A nanobody that binds FliT, a flagellar protein from Pseudomonas, has to deal with a helical surface of mixed chemistry. Leucine, valine, methionine and tyrosine side chains lie among aspartates, glutamate, arginine and lysine. Covering the greasy groups releases ordered water, while covering a charge costs energy unless it gains a partner.

All structures and outcomes described here are model predictions, and none has been measured.

The target sequence is: MATIVVRINQLRGQLEQALVEQDWEAIGRLDLDCRLAVDVAMQEAPGGETELTFALQNLLKTYKALIAATTAERSAIAVELTQAQRADKAAKVYQLFG

The starting nanobody is: QVQLVESGGGLVQPGGSLRLSCAASGRFFFVYAINWVRQPPGKGLEWVSGINLFGDNTVYADSVEGRFTIIRDNDKKMVYLQMTSLKTEDTAVYYCAKDLGFLTGFSGRFDSEGQGTQVTVSS

Modelled complex:
Amino acid sequence: MATIVVRINQLRGQLEQALVEQDWEAIGRLDLDCRLAVDVAMQEAPGGETELTFALQNLLKTYKALIAATTAERSAIAVELTQAQRADKAAKVYQLFG
Amino acid sequence: QVQLVESGGGLVQPGGSLRLSCAASGRFFFVYAINWVRQPPGKGLEWVSGINLFGDNTVYADSVEGRFTIIRDNDKKMVYLQMTSLKTEDTAVYYCAKDLGFLTGFSGRFDSEGQGTQVTVSS
Repeated sequence: MATIVVRINQLRGQLEQALVEQDWEAIGRLDLDCRLAVDVAMQEAPGGETELTFALQNLLKTYKALIAATTAERSAIAVELTQAQRADKAAKVYQLFG
Repeated sequence: QVQLVESGGGLVQPGGSLRLSCAASGRFFFVYAINWVRQPPGKGLEWVSGINLFGDNTVYADSVEGRFTIIRDNDKKMVYLQMTSLKTEDTAVYYCAKDLGFLTGFSGRFDSEGQGTQVTVSS
């Protein structure tokens, strides 16, 4: 419980650094790590709920800034990200129905 | 954990409208993207629509785009599917499912947890 909160906060810091460095590849990998860590946190028995709530709220604040930054940056970069997201989404939808 | 309960289904005529509700209980609803998925009679699951955790990115299957609108209200812990111009092909049990789709919006993976809500479109 406390260990997963530490992990979530570490990942948030790494996301923030990756955004400063504009390391989009690292951001993609860190996003997967965040999803896994949050999933683990959601499945564990309740305990330290105040700390977990705070960690999640801070993580989402970082995500909102991250999404806003990528959306606002450039039409060419935004178009590339949107196309990648659509392609990934289409593949996952196909898996659901395949 | 968050649990989701679907409601709002019913019998409607072609061209009619319905609004489905997905009510969340538990804590941390705000971390989840939500998807609507449906199962037509005798068929497998079909993804319908999704909305990200912030409510600012929505996506639709081609078959429903322009007719269905997904909306979320994090304060009330609700997600809605507003359906209009209903067709007989929309007949299905509709489920909502939670998803941790942060940066990409949606993972595309899903397990139905609720009983679903039946929508029947028939003359």

Residues are numbered sequentially along each chain, without an antibody numbering scheme. Every substitution is in the binder, and each mutant is built from and compared with the current lead, initially the starting nanobody.

The first mutant combines F102D, S107E and G108Y in the binder's CDR3 loop. Phe102 rests against target Arg35, Val38, Leu60 and Tyr63, Ser107 grazes Arg35, and Gly108 has no consistent partner. Predicted affinity decreases sharply, and no reliable binding pose emerges. Putting a carboxylate in a largely nonpolar pocket is a plausible cause, though the three effects cannot be separated.

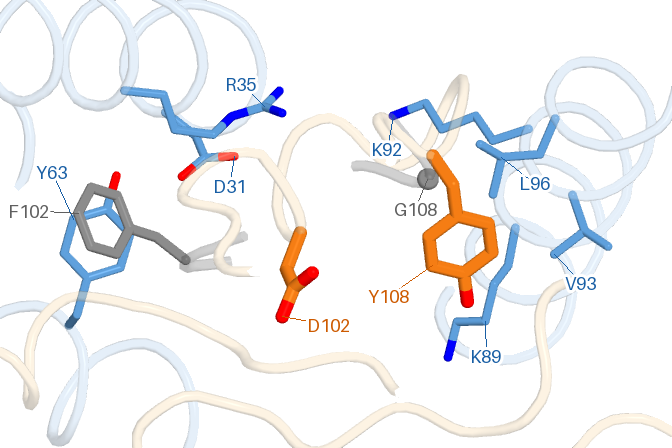
F102D and G108Y laid onto the earlier pose near target Asp31, Arg35, Tyr63 and Lys89, with old side chains gray, new ones orange and target residues blue. In every panel, a dashed line is a polar contact in that particular model; a bond that most other predictions lack is treated as absent in the text.

F28H changes a CDR1 ring that nestles among target Met42, Leu52, Thr53 and Leu56. The calculation disfavors it and cannot place the binder with confidence. Histidine is smaller and more polar than phenylalanine, so it probably covers this greasy patch less well.

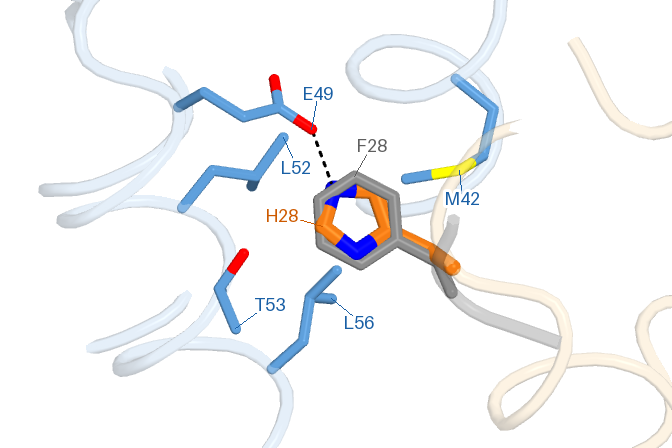
F28H beside target Met42, Leu52, Thr53 and Leu56.

In CDR2, F54G removes a side chain that lies against target Lys64 and Ile67. Computed binding goes down, and the pose becomes uncertain. Glycine offers nothing to cover the isoleucine or the lysine's hydrocarbon stem, and it may also loosen the loop.

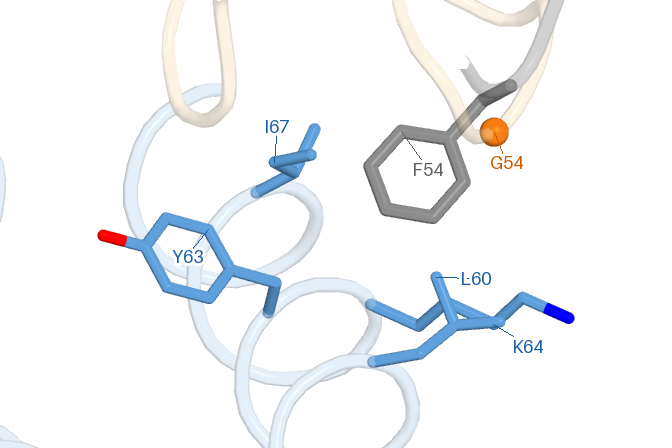
F54G with target Leu60, Tyr63, Lys64 and Ile67.

F102N, L103M and S107K come together. Besides Phe102 in its pocket and Ser107 near target Arg35, they alter Leu103, which touches target Asp31 and Tyr63 and hydrogen-bonds to Asp31 through its backbone. The mutant is computed to be strongly unfavorable, with no dependable pose. Losing the ring may matter even when its replacement is neutral, although the other changes could contribute.

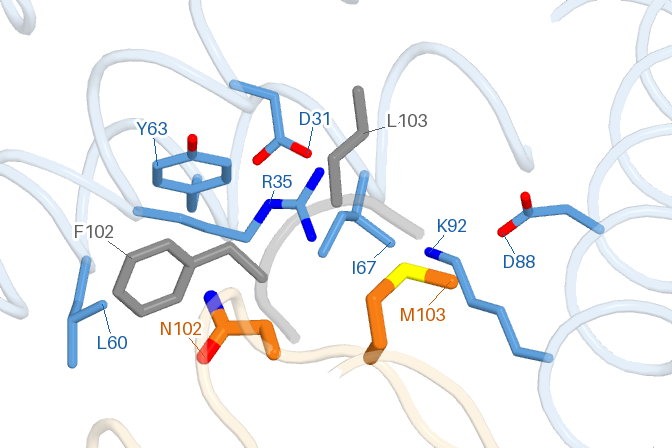
F102N and L103M laid onto the earlier pose near target Asp31, Arg35, Leu60 and Tyr63.

Another mutant carries V31Y, T104N and F106E. Binder Val31 contacts target Leu56, Thr104 brushes target Asp31, and Phe106 leans on target Lys89. Predicted affinity is much lower. With no trustworthy structure, crowding at position 31 and lost aromatic surface at 106 are only possibilities.

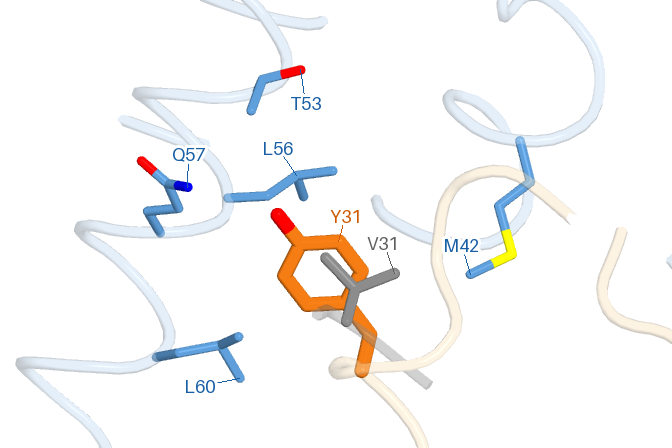
V31Y among target Met42, Leu56, Gln57 and Leu60.

L53F enlarges a CDR2 residue that touches target Leu60. Computed binding is essentially unchanged, so the current lead stays. The phenylalanine reaches both Leu60 and Tyr63 on the target as the binder shifts, but the added contact brings no evident net benefit.

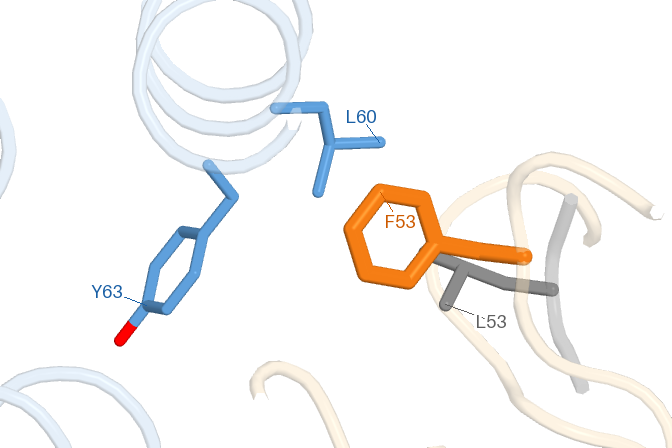
L53F next to target Leu60 and Tyr63.

F30I, F102K and S107E alter two loops at once. Binder Phe30 lies across target Leu56, Gln57 and Leu60, while Phe102 and Ser107 both meet target Arg35. The calculation strongly disfavors the combination and yields no convincing pose. Lysine at 102 would bring a positive charge close to that arginine, and isoleucine at 30 would cover less helix, so either could be responsible.

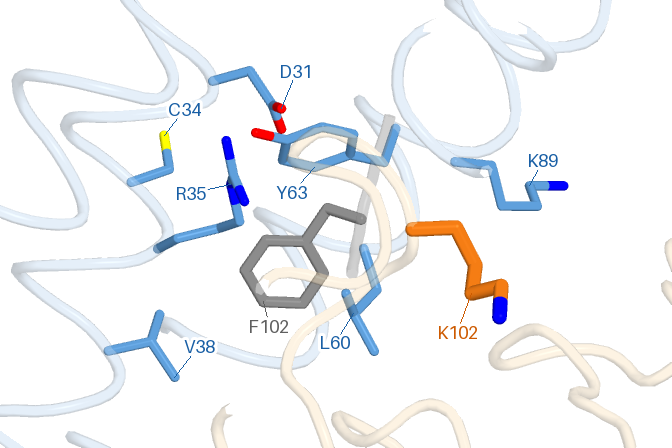
F102K laid onto the earlier pose among target Arg35, Val38, Leu60 and Tyr63.

Next come R27N, F30W and G108W. Binder Arg27 forms a salt bridge with target Glu49, Phe30 covers the helix around target Leu56, and Gly108 makes no lasting contact. Predicted affinity decreases, and the arrangement of the complex is unclear. Asparagine cannot keep the ion pair and the tryptophans may be hard to accommodate, but none is tested alone.

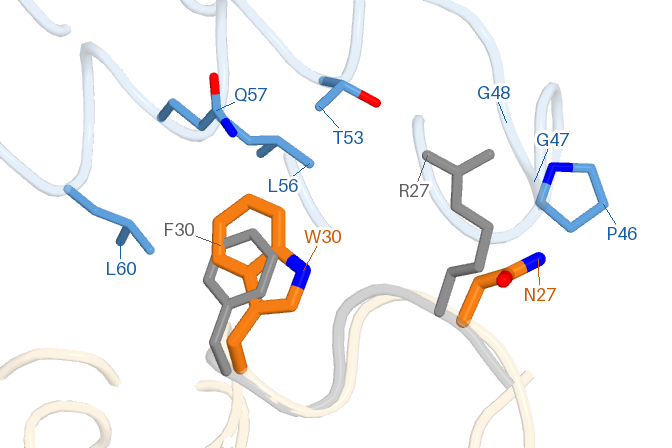
F30W and R27N near target Pro46, Thr53, Leu56, Gln57 and Leu60.

F28Y adds a hydroxyl to the ring surrounded by target Met42, Leu52, Thr53 and Leu56. Computed binding goes up, and this mutant becomes the current lead. Tyr28 keeps those neighbors and hydrogen-bonds to target Thr53 and the backbone of target Glu49. The pose shifts, also bringing binder Phe54 against target Leu60. Unlike histidine, tyrosine preserves the full six-carbon ring and puts its polarity at the tip, which likely suits this patch.

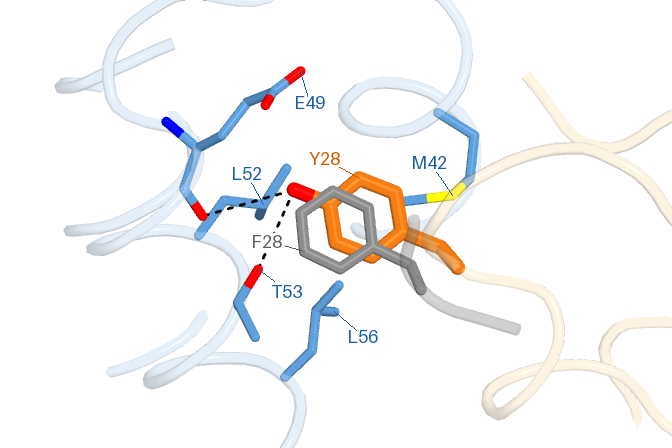
F28Y with target Met42, Glu49, Leu52, Thr53 and Leu56.

T104P changes a CDR3 residue with no stable target contact in the current lead. It is computed to be highly unfavorable, and no clear pose remains. Lost contacts do not explain this. Proline restricts the backbone and removes an amide hydrogen, so it may distort the loop that carries Phe102 and Leu103.

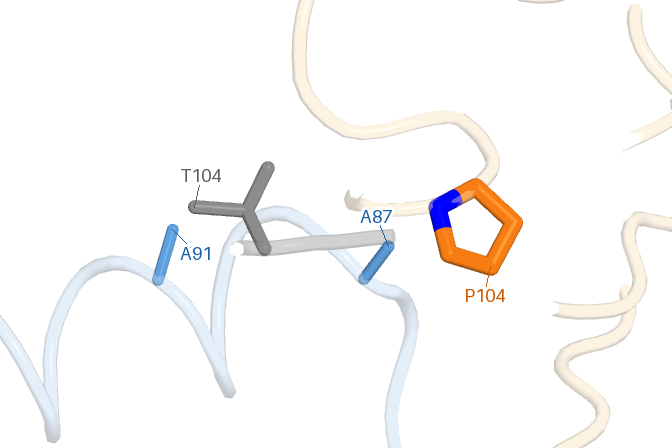
T104P laid onto the earlier pose near target Ala87 and Ala91.

T104P then appears with G105R and R109Y, all at CDR3 positions that lack a steady partner on the target. Predicted affinity is far lower, with the binder's placement unresolved. Since the proline causes a large loss alone, the result says little about its companions.

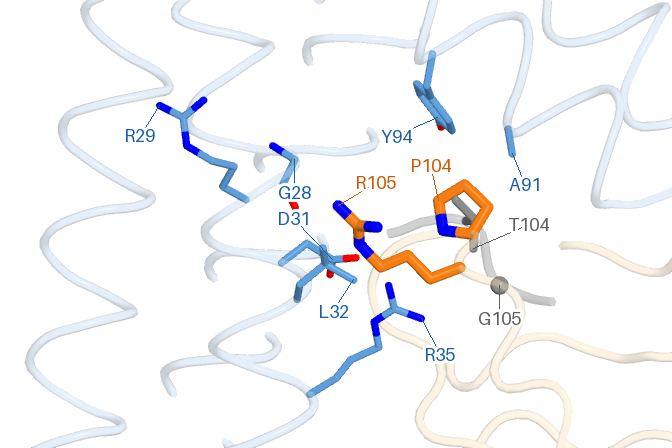
G105R and T104P laid onto the earlier pose near target Asp31, Arg35, Ala91 and Tyr94.

L103V shortens a residue that now contacts target Asp31, Tyr63 and Leu66 and makes a backbone hydrogen bond to Asp31. Computed binding goes down steeply, leaving no credible pose. Valine is still hydrophobic, but it branches closer to the backbone and probably cannot reach as far into the site.

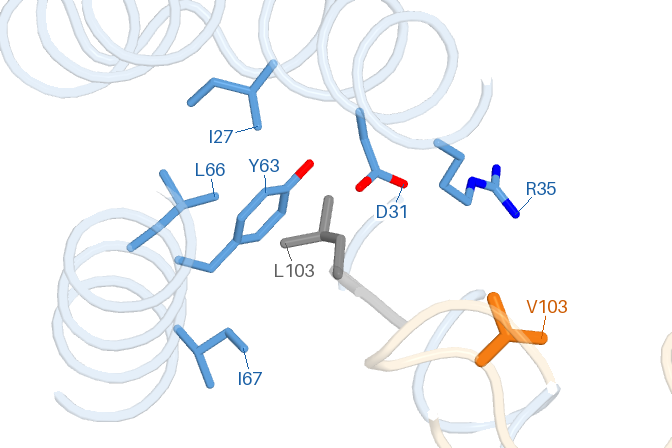
L103V laid onto the earlier pose among target Ile27, Asp31, Tyr63 and Leu66.

G101S is now combined with G105R and R109Y. Binder Gly101 just reaches target Arg35, and the other two positions have no regular contact. Predicted affinity increases, and all three substitutions pass into the current lead. Ser101 still only skims Arg35, while Arg105 and Tyr109 find no steady partner. The pose shifts, losing the hydrogen bonds from binder Arg27 to target Thr53 and from the Leu103 backbone to target Asp31. The contacts do not account for the gain, which might come from a change in loop shape.

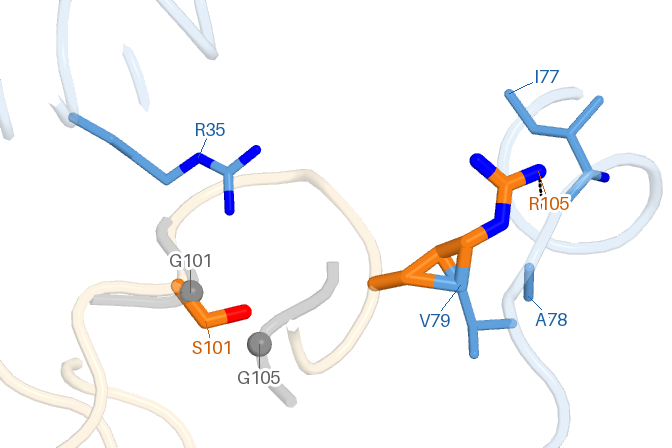
G105R and G101S, with the old binder laid onto the new pose, near target Arg35, Ile77, Ala78 and Val79.

Y32F, L53V and L100F span all three binding loops. Tyr32 touches target Met42, Leu53 meets target Leu60, and Leu100 sits on target Val38 and Asp39. This set is heavily disfavored by the calculation. Phe32 keeps Met42, Val53 hardly reaches Leu60, and Phe100 trades Asp39 for target Arg35. As the binder moves, Tyr28 loses its hydrogen bond to target Thr53 and Phe102 loses contact with target Cys34. The bulkier residue at 100 may push the interface out of register, though it is not isolated here.

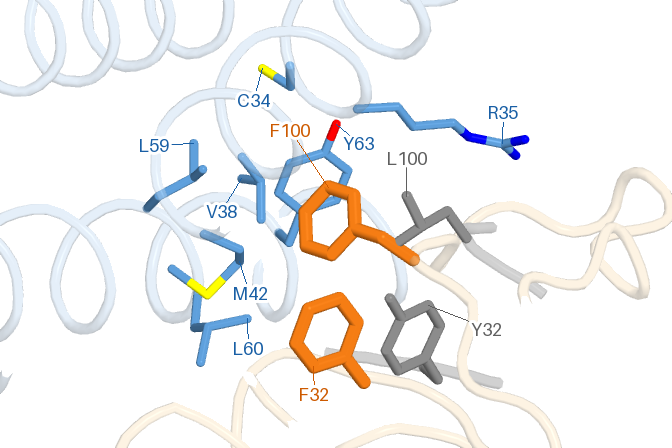
L100F and Y32F with target Cys34, Arg35, Val38 and Met42.

F54Q puts an amide in place of the ring that spans target Leu60, Lys64 and Ile67. Predicted affinity decreases greatly, and the model settles on no firm pose. Together with the glycine result, this suggests that the position needs a broad nonpolar face, which side-chain length alone does not supply.

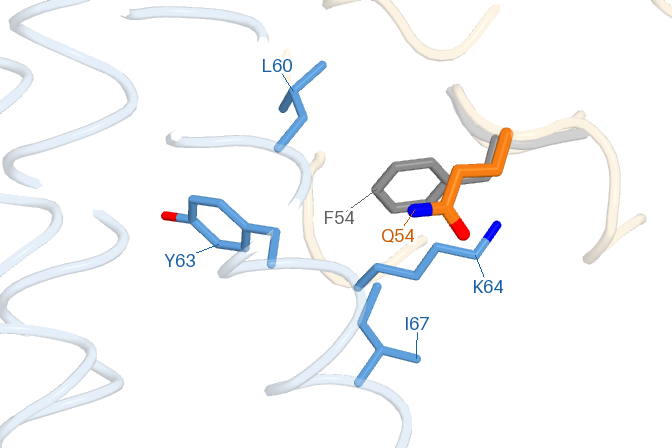
F54Q laid onto the earlier pose beside target Leu60, Lys64 and Ile67.

The next mutant has Y28V, V59Y and F102W. Tyr28 packs and hydrogen-bonds around target Thr53, Val59 has no consistent contact, and Phe102 sits among target Cys34, Arg35, Val38, Leu60 and Tyr63. Computed binding goes far down, without a reliable structure. Valine may underfill one pocket while tryptophan overfills the other, but their shares are unknown.

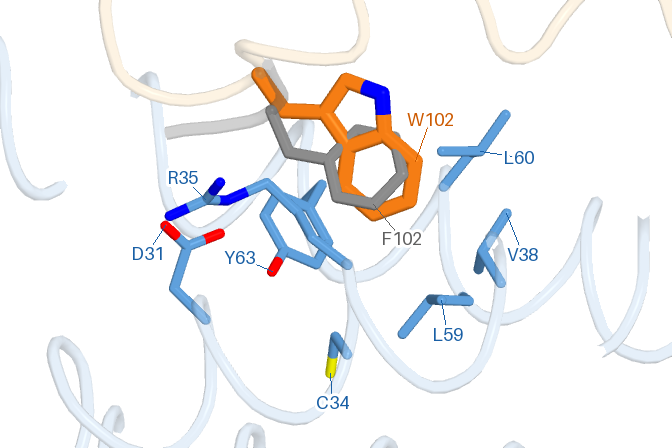
F102W among target Cys34, Arg35, Val38, Leu60 and Tyr63.

L53V, this time alone, trims the CDR2 side chain touching target Leu60. The calculation favors it, and it joins the current lead. Val53 makes only glancing contact with Leu60, but the pose shifts and binder Thr104 now meets target Gly98. Since phenylalanine here added contact without benefit, a smaller residue may help by letting the binder settle elsewhere. The earlier loss with L53V therefore points to Y32F, L100F or the combination.

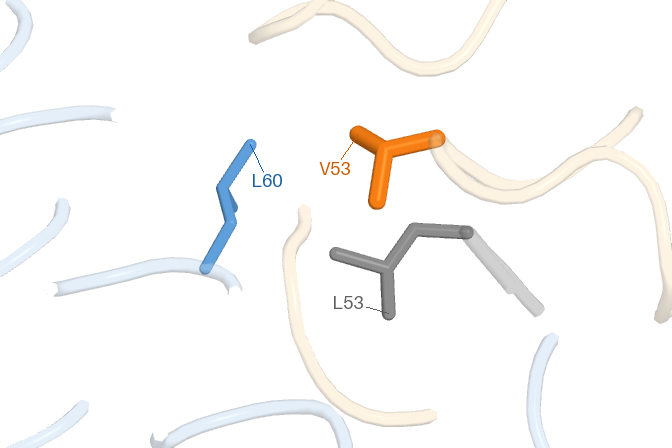
L53V beside target Leu60.

F30V replaces the CDR1 ring lying over target Leu56, Gln57 and Leu60. Predicted affinity is much lower, and the binder has no well-defined position. Valine is probably too short to bridge neighboring turns of the helix as phenylalanine does.

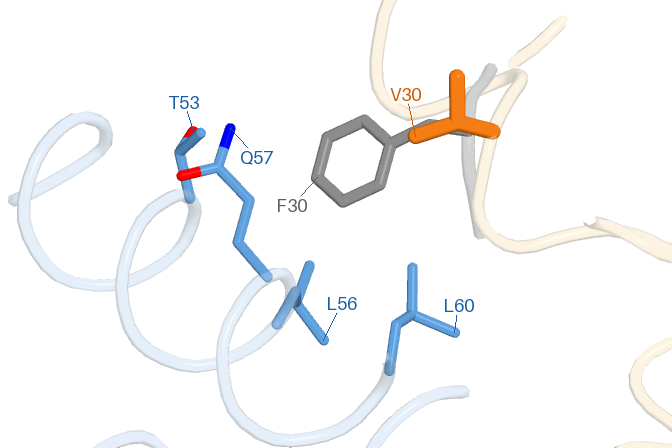
F30V with target Thr53, Leu56, Gln57 and Leu60.

Y28F, S101P and R105P are made together. In the current lead, Tyr28 contacts target Met42, Leu52, Thr53 and Leu56, Ser101 grazes target Arg35, and Arg105 brushes target Leu81, Tyr94 and Phe97. The mutant is computed to be very unfavorable. Phe28 keeps its patch and adds target Glu49, while Pro101 lightly touches target Leu60 and Tyr63, and Pro105 target Arg35. In the shifted pose, binder Arg27 gains target Pro46, and the Leu103 and Thr104 backbones hydrogen-bond to target Asp31. However, binder Phe54, Leu100 and Phe102 lose target Ile67, Asp39 and Leu60, respectively. The prolines may reshape CDR3 at a cost in packing that the new hydrogen bonds cannot repay.

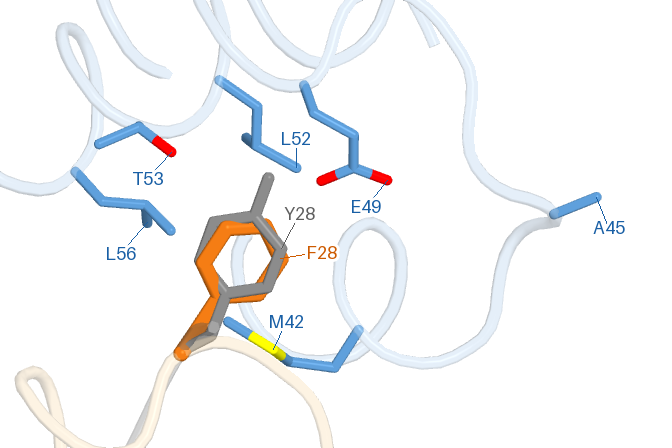
Y28F among target Met42, Glu49, Leu52, Thr53 and Leu56.

The best design overall carries F28Y, L53V, G101S, G105R and R109Y. Its predicted affinity is far higher than that of the starting nanobody, and its interface is modelled with moderate confidence.

Its sequence is: QVQLVESGGGLVQPGGSLRLSCAASGRYFFVYAINWVRQPPGKGLEWVSGINVFGDNTVYADSVEGRFTIIRDNDKKMVYLQMTSLKTEDTAVYYCAKDLSFLTRFSGYFDSEGQGTQVTVSS

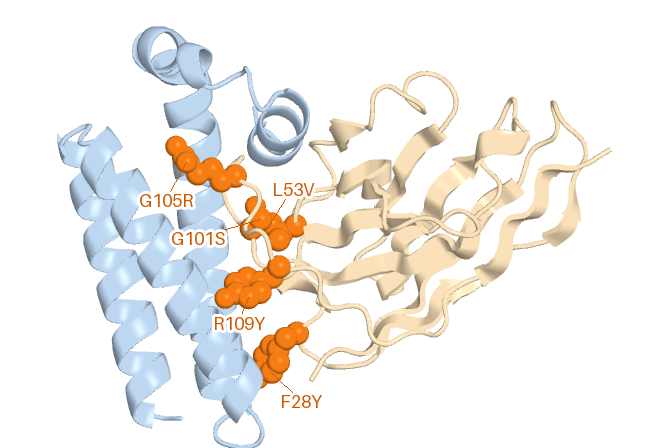
The whole final complex, with the target pale blue, the binder pale orange and the side chains that differ from the start as orange spheres.

Against FliT, the predictions favor aromatic rings laid over the nonpolar parts of the helices. Binder position 28 does best with tyrosine against target Met42, Leu52, Thr53 and Leu56, although its hydrogen bonds do not persist in the final model. Phenylalanine is preferred at 30, over target Leu56, Gln57 and Leu60, and at 54, over target Leu60, Lys64 and Ile67. Leucine suits position 103 beside target Asp31 and Tyr63. Binder Phe102 also appears central, between target Arg35, Val38, Leu60 and Tyr63, though it is only ever replaced alongside other residues.

Around that core, the favored design keeps Arg27 paired with target Glu49 and Leu100 on target Val38 and Asp39, and it uses a compact valine at 53. Its Val59, Thr104 and Phe106 meet the target's C-terminal tail, with a backbone hydrogen bond between Thr104 and target Leu96. The calculations argue against shrinking the core side chains, exchanging their rings for small polar or charged groups, and putting proline at 104. Extra contacts do not by themselves raise predicted affinity, so a substitution is best judged by how the whole interface settles around it.